# Antibody substitutions against a cyanobacterial GIY-YIG protein

A phenylalanine near the end of an early helix offers a broad, greasy ring to any partner of this target, a GIY-YIG domain-containing protein from Cyanobacteriota.

Target sequence: MNNEDLKIQARKILDEIAFTTFEQCEPLTRDFTHIPLRPGIYAIRHITEGLLYIGKTQSLRKRFKGGHKAFLWAWLDKYDDATIRIVFRPIPHSKNPTLLLELEAIILRATDPPYNAQIPAER

Starting antibody Fv: VH: EVQLVQSGAEVKKPGESLKISCKGSGYDFAKQWIGWVRQMPGKGLEWMGYILPVNGETRYSEKFKVQVTISADKSISTAYLQWSSLKASDTAMYYCARLGDIIRGNLDFDVWGQGTLVTVSS VL: DIVMTQTPLSLSVTPGQPASISCRSSQSVLTKTGINKLHWYLQKPGQSPQLLIYEASKRFSGVPDRFSGSGSGTDFTLKISRVEAEDVGVYYCMQSKQFPLTFGQGTKVEIK

Computed backbone of the complex, before any changes:
């Protein structure tokens, strides 16, 4: 588990979250019951803007249940719900406790999604 | 050098089929949108649609949705625009153009092909 | 559909003089993160279009600094500080905020 292995894994995840067709991404629903209770990396996609937000979580379904900051931002931007979808890659549990953090960091450096950059880096 | 090279000019009759091509080089063709733009004689530019070759995802302008088929063969870095039955009103210059990276949401036409003139007349 | 309206449709300019082209969109093309999805192209006589300005004000690589773009939301302007003979052609604005992608009608720039 070295830097090159992390970069290869991060690239596979990025390819999945970026290049899954918009039609195959998960539409917004109230309860997200089709999303697994697994750790992973996810993206909020817009049909023309591309990757709006990328995050990590210990539970993919739990992350979206009850709302997500990126959905609120998209709603404030007046994006139609039909133009916003979710895509995710479940990541198996690892002995490396920082695996999700490391993968997310590599992916965020490569993508710089606009809603991730909304929060000031102050303080 | 990033390039898009289109197939040559075509002279066709109404009712004939046609498939014109656009070959990309100097970049990762499969991972960038490639679109088609029509310019009728003496007129402006009209977006027809685009495709992402890696997954086949295609978007059409409603005007062109049933008139043409957009496809790609990523193994040879080539996109296609196809008519099953040409009309005289299809006489135009057709450009392919690269759109930005879906990862970064760049939908500007930054590299253009040289154009393919299609003439449809009796 | 977002309608893009350019004015003027034709412009005759004395060499060395400035030129200004307006593009107006029927809906805002500004994102919440402050990006105007508005782009400018030049089609020189007998050539393919070429990107000049992207995201309202950013010059594309290799574009001379006499070209500048400004505006936000629905009102945009392309300026050429001193028109040269090589600047002759048709200028188009295009929005990429939402589908379908739409171009303005074009502004033909000629030398007097």
């Amino acid at each position: 588990m070295n830097n090159e292995d992390l970069k290869i894994q991060a690239r596979k995840i990025l390819d999945e979250i970026a290049f899954t067709t918009f039609e195959q991404c998960e539409p917004l629903t109230r309860d997200f019951t089709h999303i697994p209770l697994r750790p992973g990396i996810y993206a909020i996609r817009h049909i023309t803007e591309g990757l709006l937000y990328i995050g990590k979580t210990q539970s993919l379904r739990k992350r979206f249940k009850g709302g997500h900051k990126a959905f609120l931002w998209a709603w404030l931007d007046k994006y139609d719900d039909a133009t916003i979808r979710i895509v995710f890659r479940p990541i198996p549990h690892s002995k490396n406790p920082t695996l999700l953090l490391e993968l997310e960091a590599i992916i965020l450096r490569a993508t710089d999604p606009p809603y991730n950059a909304q929060i000031p880096a102050e303080r | 050098e990033v390039q898009l090279v289109q197939s040559g000019a075509e002279v066709k009759k109404p009712g004939e089929s046609l498939k014109i091509s656009c070959k990309g080089s100097g970049y990762d063709f499969a991972k960038q949108w490639i679109g088609w733009v029509r310019q009728m004689p003496g007129k402006g530019l009209e977006w027809m649609g685009y495709i992402l070759p890696v997954n086949g995802e295609t978007r059409y302008s409603e005007k062109f949705k049933v008139q043409v088929t957009i496809s790609a063969d990523k193994s040879i870095s080539t996109a296609y625009l196809q008519w099953s039955s040409l009309k005289a009103s299809d006489t135009a210059m057709y450009y392919c153009a690269r759109l930005g990276d879906i990862i970064r949401g760049n939908l500007d036409f930054d590299v253009w092909g040289q154009g393919t003139l299609v003439t449809v007349s009796s | 559909d977002i309608v893009m309206t350019q004015t003027p449709l034709s412009l005759s300019v004395t060499p060395g003089q400035p030129a200004s082209i307006s593009c107006r969109s029927s809906q805002s093309v500004l994102t919440k993160t402050g990006i105007n999805k508005l782009h400018w192209y030049l089609q020189k006589p007998g050539q393919s279009p070429q990107l000049l300005i992207y995201e309202a004000s950013k010059r594309f690589s290799g574009v001379p600094d006499r070209f500048s773009g400004s505006g936000s939301g629905t009102d945009f302007t392309l300026k050429i500080s001193r028109v040269e003979a090589e600047d002759v052609g048709v200028y188009y604005c295009m929005q990429s905020k939402q589908f379908p992608l739409t171009f303005g009608q074009g502004t033909k720039v000629e030398i007097k």

All structures, and all judgments of stronger or weaker binding, were computed rather than measured. Numbering is sequential along each chain and follows no antibody scheme. The starting antibody could not be placed reliably on the target.

## Heavy-chain arginine 104 to valine

With arginine 104 changed to valine in CDR-H3, predicted binding was poorer than for the start, which remained the running best. The substitution traded a long cation for a short hydrophobe, but neither design had a dependable pose to explain the loss.

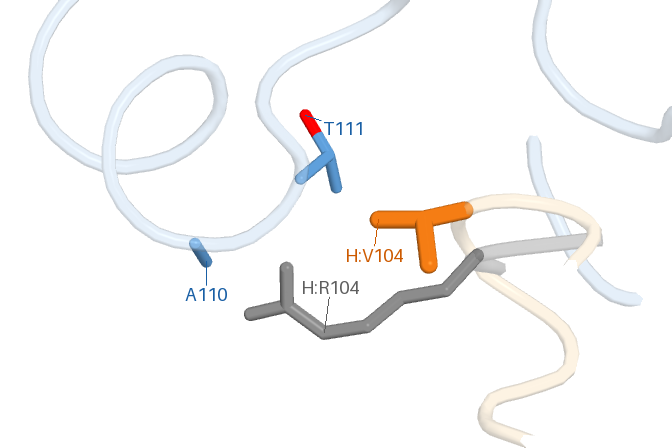
Heavy-chain arginine 104 (gray) to valine (orange), with target Ala110 and Thr111 in blue. The close-ups each come from a single predicted structure, whose polar contacts are dashed; the text follows the consensus of the predictions, so the two can differ.

## Heavy-chain isoleucine 103 to phenylalanine, light-chain phenylalanine 99 to valine

When these substitutions were introduced, the modelled complex was tighter, and the variant became the running best. A credible pose emerged, with heavy-chain Phe103 against target Leu14, Ala18, Phe19, Leu51 and Thr111, and light-chain Val99 of CDR-L3 against target Thr48. An aromatic ring plausibly suited that largely hydrophobic patch, though either substitution could have supplied the gain.

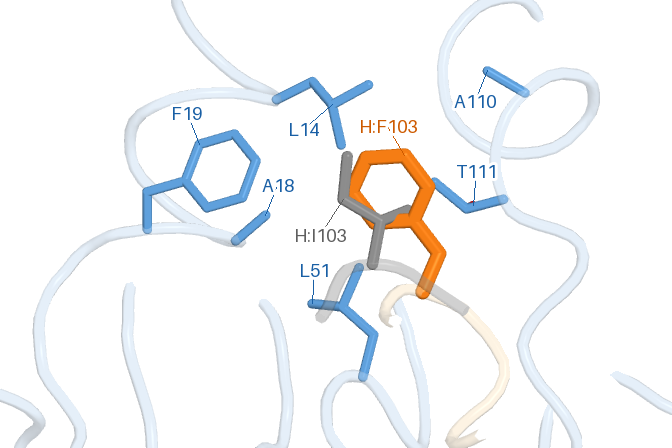
Heavy-chain isoleucine 103 to phenylalanine, with target Leu14, Ala18, Phe19 and Leu51.

## Heavy-chain glutamate 57 to serine, light-chain threonine 31 to tyrosine

Computed binding strength for this variant was far lower than for the running best, and the pose became uncertain. Heavy-chain Glu57 in CDR-H2 had rested on target Thr21 and Phe22 and hydrogen-bonded to the latter's backbone. Light-chain Thr31 in CDR-L1 had only grazed target Asp77 and Tyr79. Serine may have been too short, tyrosine too bulky, or both.

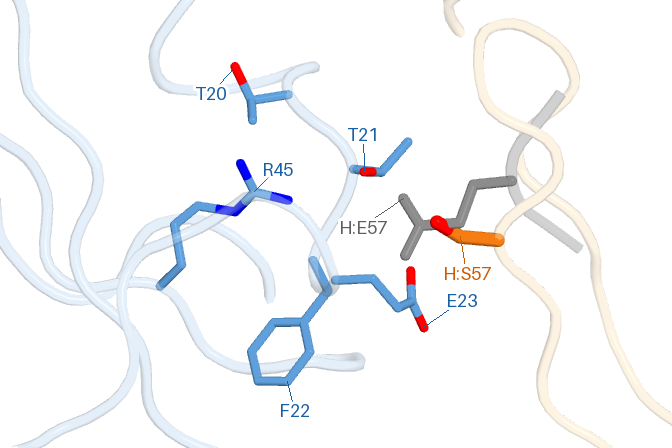
Heavy-chain glutamate 57 to serine, with target Thr20, Thr21 and Phe22.

## Heavy-chain asparagine 55 to tyrosine, light-chain lysine 32 to asparagine

Carrying this pair, the antibody formed a far weaker predicted interaction than the running best and had no reliable placement. Heavy-chain Asn55 in CDR-H2 had hydrogen-bonded to the target's Phe19 backbone and touched its Thr21. Light-chain Lys32 had lain along target Trp73, Leu76 and Asp77, bonding to Asp77 through its own backbone. Tyrosine probably could not copy the compact amide's geometry, and asparagine offered less packing length than lysine.

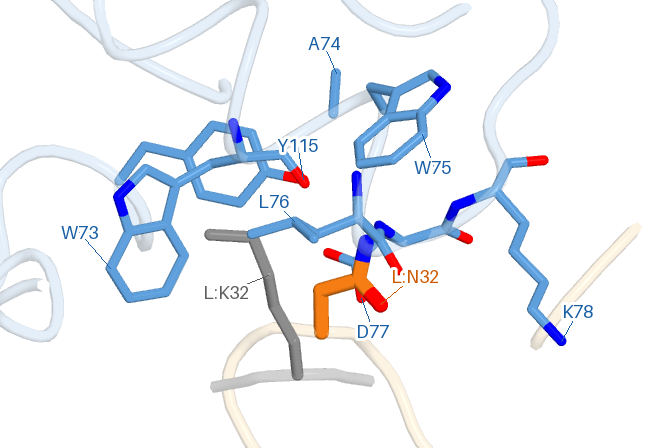
Light-chain lysine 32 to asparagine, laid onto the earlier pose beside target Trp73, Leu76 and Asp77.

## Heavy-chain arginine 104 to serine

The serine variant was predicted to associate far less readily than the running best. Heavy-chain Arg104 had leaned only on target Thr111, yet the pose became unreliable without it. That contact hardly explained so large a loss, so charge may have mattered too.

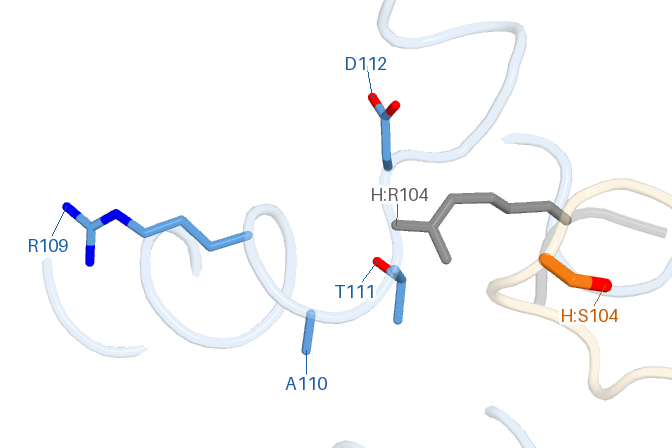
Heavy-chain arginine 104 to serine, laid onto the earlier pose beside target Thr111 and Asp112.

## Heavy-chain glutamate 57 to leucine

With leucine replacing glutamate 57, computed affinity fell sharply relative to the running best, and no convincing pose remained. Leucine might still cover target Thr21, but its side chain cannot accept a hydrogen bond from the target's Phe22 backbone. This position seemed to need polarity with reach, consistent with the earlier serine variant.

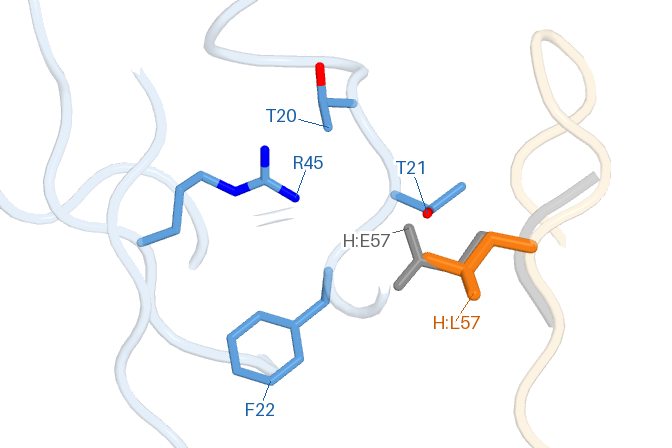
Heavy-chain glutamate 57 to leucine, laid onto the earlier pose beside target Thr21 and Phe22.

## Heavy-chain lysine 31 to leucine, light-chain lysine 97 to glutamine

With both lysines replaced, binding was expected to be far poorer than for the running best, and the placement was doubtful. Heavy-chain Lys31 in CDR-H1 had formed a salt bridge with target Asp15 while lying against target Phe19. Light-chain Lys97 in CDR-L3 had merely brushed target Glu49, Asp77 and Tyr79. Losing the salt bridge was the likelier cause, although it was not tested alone.

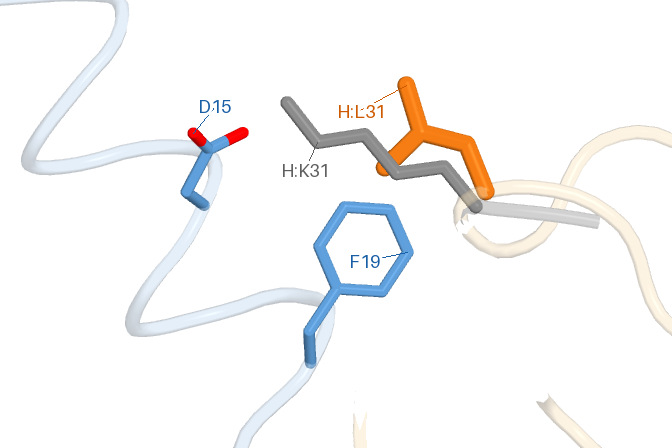
Heavy-chain lysine 31 to leucine, laid onto the earlier pose beside target Asp15 and Phe19.

## Heavy-chain arginine 59 to lysine and glycine 105 to lysine

When these lysines were introduced, the modelled complex was about as tight as the running best, and neither was kept. Heavy-chain Arg59 had hydrogen-bonded to the backbone of target Ile47, which its replacement scarcely reached. Heavy-chain Lys105 bonded there instead and touched target Thr48, but gave up glycine's backbone bond to target Glu49.

Elsewhere, heavy-chain Phe103 gained a backbone bond to target Leu51 and lost contact with target Phe19, while the CDR-L1 contacts rearranged. Gains and losses apparently cancelled.

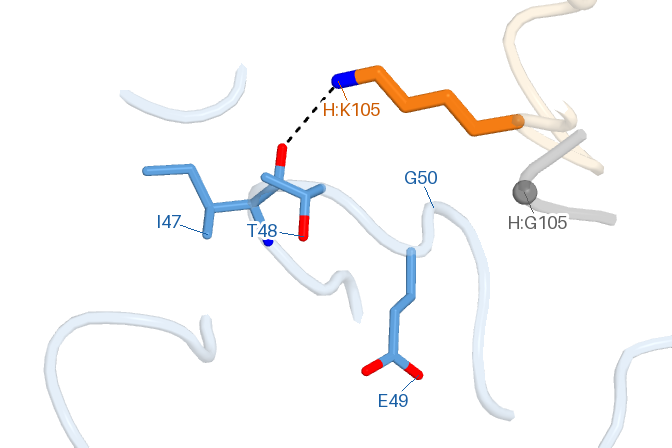
Heavy-chain glycine 105 to lysine, with target Ile47, Thr48, Glu49 and Gly50.

## Heavy-chain isoleucine 102 to proline

Predicted binding strength for the proline variant was higher, making it the running best. The contacts did not explain this. Heavy-chain Ile102 had touched target Phe19, whereas proline made no consistent contact, and heavy-chain Leu107 also left target Thr48. Proline restricts the backbone and may have held CDR-H3 in a favorable shape.

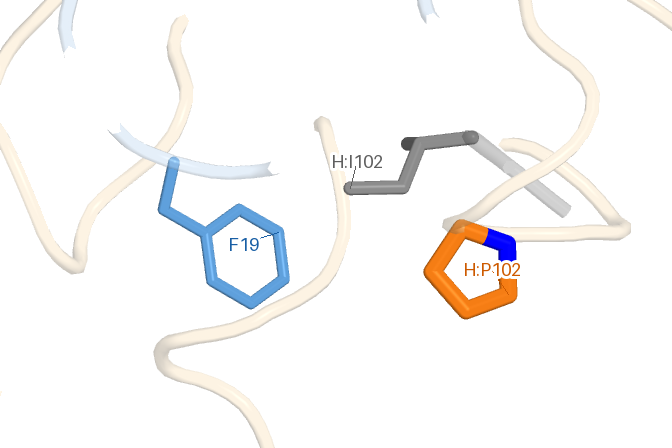
Heavy-chain isoleucine 102 to proline, with target Phe19.

## Heavy-chain glycine 105 to aspartate and asparagine 106 to glutamate

Carrying these acids, the antibody made a much weaker computed interaction than the running best and lost its defined pose. Heavy-chain Gly105 had paired backbone to backbone with target Glu49, while heavy-chain Asn106 had touched target Thr48 and bonded to its backbone. New carboxylates so near the target's Glu49 were probably repelled.

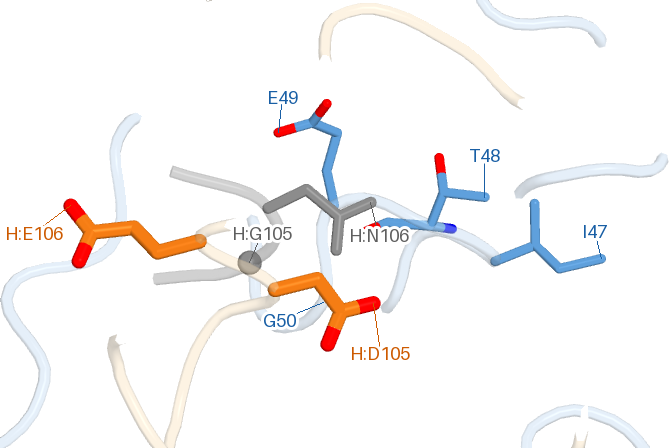
Heavy-chain glycine 105 to aspartate and asparagine 106 to glutamate, with target Thr48 and Glu49.

## Heavy-chain arginine 104 to tyrosine, light-chain threonine 33 to isoleucine

This variant was predicted to associate far less readily than the running best, and its pose shifted. Heavy-chain Arg104 had by now made a salt bridge with target Asp112 and a hydrogen bond to the target's Thr111 backbone. Tyrosine simply rested on target Pro114.

Light-chain Ile33 kept threonine's contacts with target Pro114 and Tyr115 but lost target Trp73, as did light-chain Lys32. The salt bridge from light-chain Lys37 to target Glu49 also broke. Extra hydrophobic surface seemed a poor exchange for charge pairing, though neither substitution was isolated.

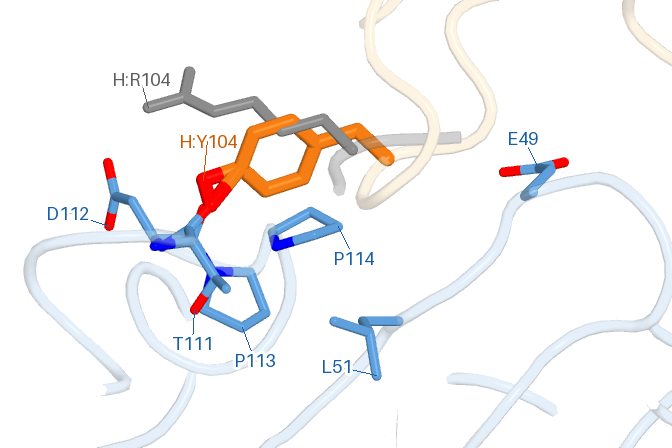
Heavy-chain arginine 104 to tyrosine, with target Thr111, Asp112 and Pro114.

## Heavy-chain glycine 105 to glutamate, light-chain lysine 37 to glutamine

With this pair, computed affinity dropped steeply from the running best, leaving no trustworthy pose. Both original residues had engaged target Glu49, glycine through its backbone and lysine through a salt bridge. Adding an acid while removing a cation probably made that neighborhood repulsive.

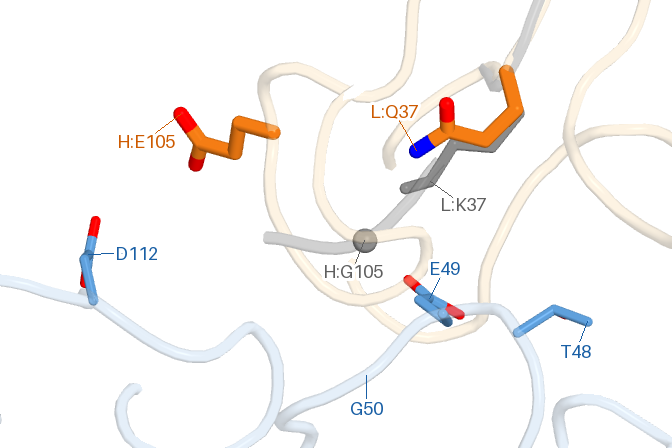
Heavy-chain glycine 105 to glutamate and light-chain lysine 37 to glutamine, laid onto the earlier pose beside target Glu49 and Asp112.

## Heavy-chain phenylalanine 103 to tyrosine and asparagine 106 to leucine

Once these substitutions were made, predicted binding was better, and the variant became the running best. Heavy-chain Tyr103 stayed against target Leu14, Ala18, Phe19 and Leu51, left target Thr111, and paired its backbone with that of Leu51. Heavy-chain Leu106 still touched target Thr48, now hydrogen-bonding main chain to main chain.

Heavy-chain Pro102 reached target Ala18, and light-chain Thr31 and Lys32 settled against target Glu49 and Lys78, respectively. In exchange, heavy-chain Arg59 and Arg104 lost their bonds to the target backbone, and light-chain Lys32 left target Trp73. CDR-H3 may have fitted the target loop more closely, but the credit belonged to the pair.

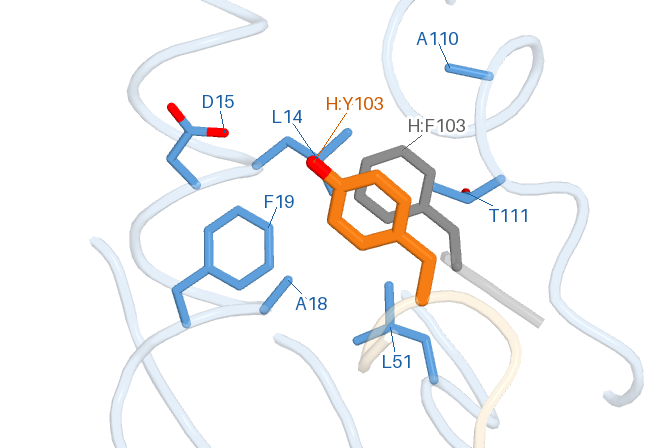
Heavy-chain phenylalanine 103 to tyrosine, with target Leu14, Ala18, Phe19 and Leu51.

## Heavy-chain arginine 104 to serine, beside Tyr103

When serine was introduced in this background, the modelled complex was far weaker than the running best. Heavy-chain Arg104 had only skimmed target Glu49 and Gly50, and serine still skimmed the former. Farther off, light-chain Lys32 moved from target Lys78 and Tyr79 to target Trp73, Leu76 and Asp77, and light-chain Thr31 left target Glu49. The local contacts explained little, but longer-range attraction to the target's Glu49 and Asp112 would fit every replacement of this arginine.

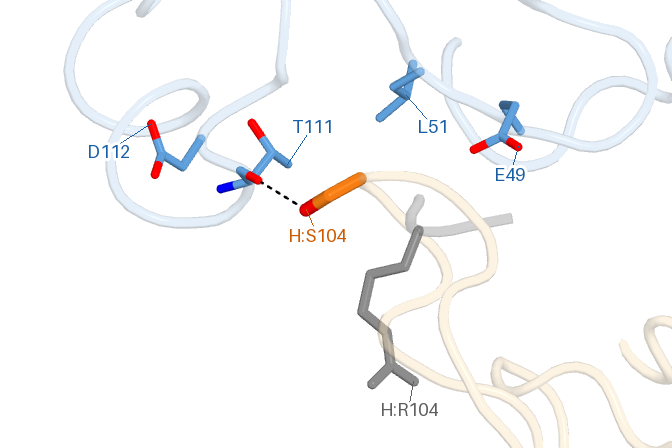
Heavy-chain arginine 104 to serine, with target Glu49, Leu51, Thr111 and Asp112.

## Heavy-chain asparagine 55 to lysine, light-chain lysine 97 to serine

Computed binding strength for this variant was far below the running best, with no secure pose. Heavy-chain Asn55 had bonded to the target's Phe19 backbone, and light-chain Lys97 had used its own backbone to bond to target Thr48. Serine could in principle keep a backbone bond, so suspicion fell more on losing asparagine, as in the earlier tyrosine variant.

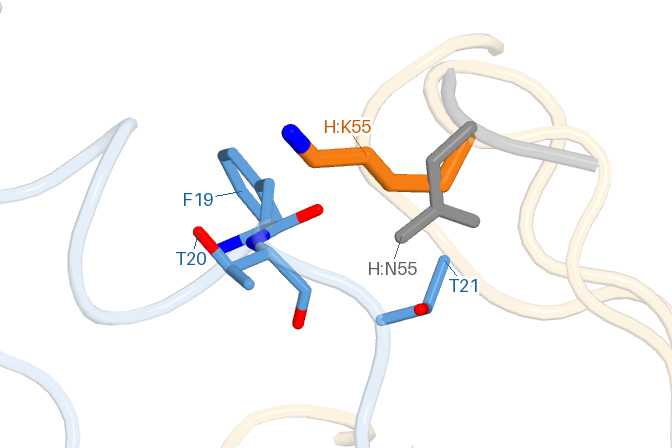
Heavy-chain asparagine 55 to lysine, laid onto the earlier pose beside target Phe19, Thr20 and Thr21.

## Heavy-chain lysine 31 to serine and tyrosine 103 to leucine

Carrying both substitutions, the antibody had a far weaker predicted interaction than the running best and could not be placed with confidence. Both original side chains had touched target Phe19. Serine could not replace the salt bridge to target Asp15, and leucine probably covered the hydrophobic patch less fully than a ring. Either loss might have sufficed.

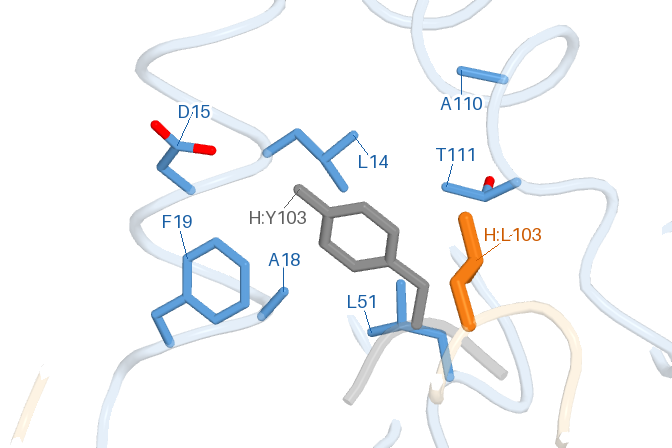
Heavy-chain tyrosine 103 to leucine, laid onto the earlier pose beside target Leu14, Ala18, Phe19 and Leu51.

## The resulting design and the target's preferences

The best design overall combined heavy-chain isoleucine 102 to proline, isoleucine 103 to tyrosine and asparagine 106 to leucine with light-chain phenylalanine 99 to valine. Its predicted binding was far better than the start's, with moderate confidence in the interface.

Final sequence: VH: EVQLVQSGAEVKKPGESLKISCKGSGYDFAKQWIGWVRQMPGKGLEWMGYILPVNGETRYSEKFKVQVTISADKSISTAYLQWSSLKASDTAMYYCARLGDPYRGLLDFDVWGQGTLVTVSS VL: DIVMTQTPLSLSVTPGQPASISCRSSQSVLTKTGINKLHWYLQKPGQSPQLLIYEASKRFSGVPDRFSGSGSGTDFTLKISRVEAEDVGVYYCMQSKQVPLTFGQGTKVEIK

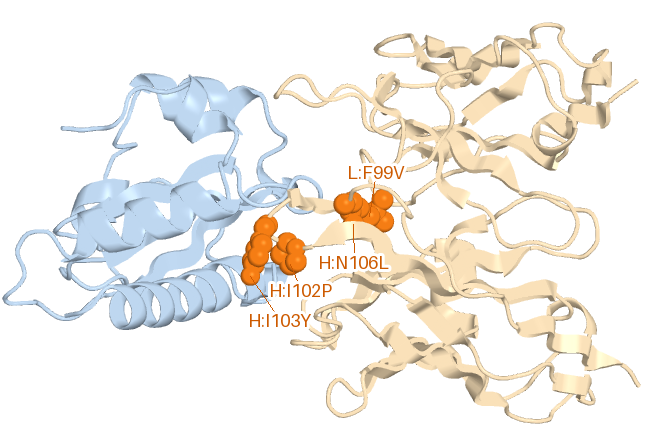
The whole final complex, with the target pale blue, the antibody pale orange and side chains differing from the start as orange spheres.

The predictions favored surrounding target Phe19, which in this design met heavy-chain Lys31, Leu52, Val54, Pro102 and Tyr103. In CDR-H3 they favored proline at 102, an aromatic ring at 103 and, alongside that tyrosine, leucine at 106, with backbone bonds to target Leu51 and Thr48. Light-chain Thr31, Lys32 and Thr33 covered the flank at target Glu49, Lys78, Tyr79, Pro114 and Tyr115.

Around that core, the predictions favored keeping heavy-chain Arg104 for its likely electrostatic role and heavy-chain Glu57 for its bond to the target's Phe22 backbone. Paired substitutions argued less directly for a cation at heavy-chain 31, facing target Asp15, and a compact amide at heavy-chain 55. The changes to avoid were stripping away these polar groups and adding acids near target Glu49.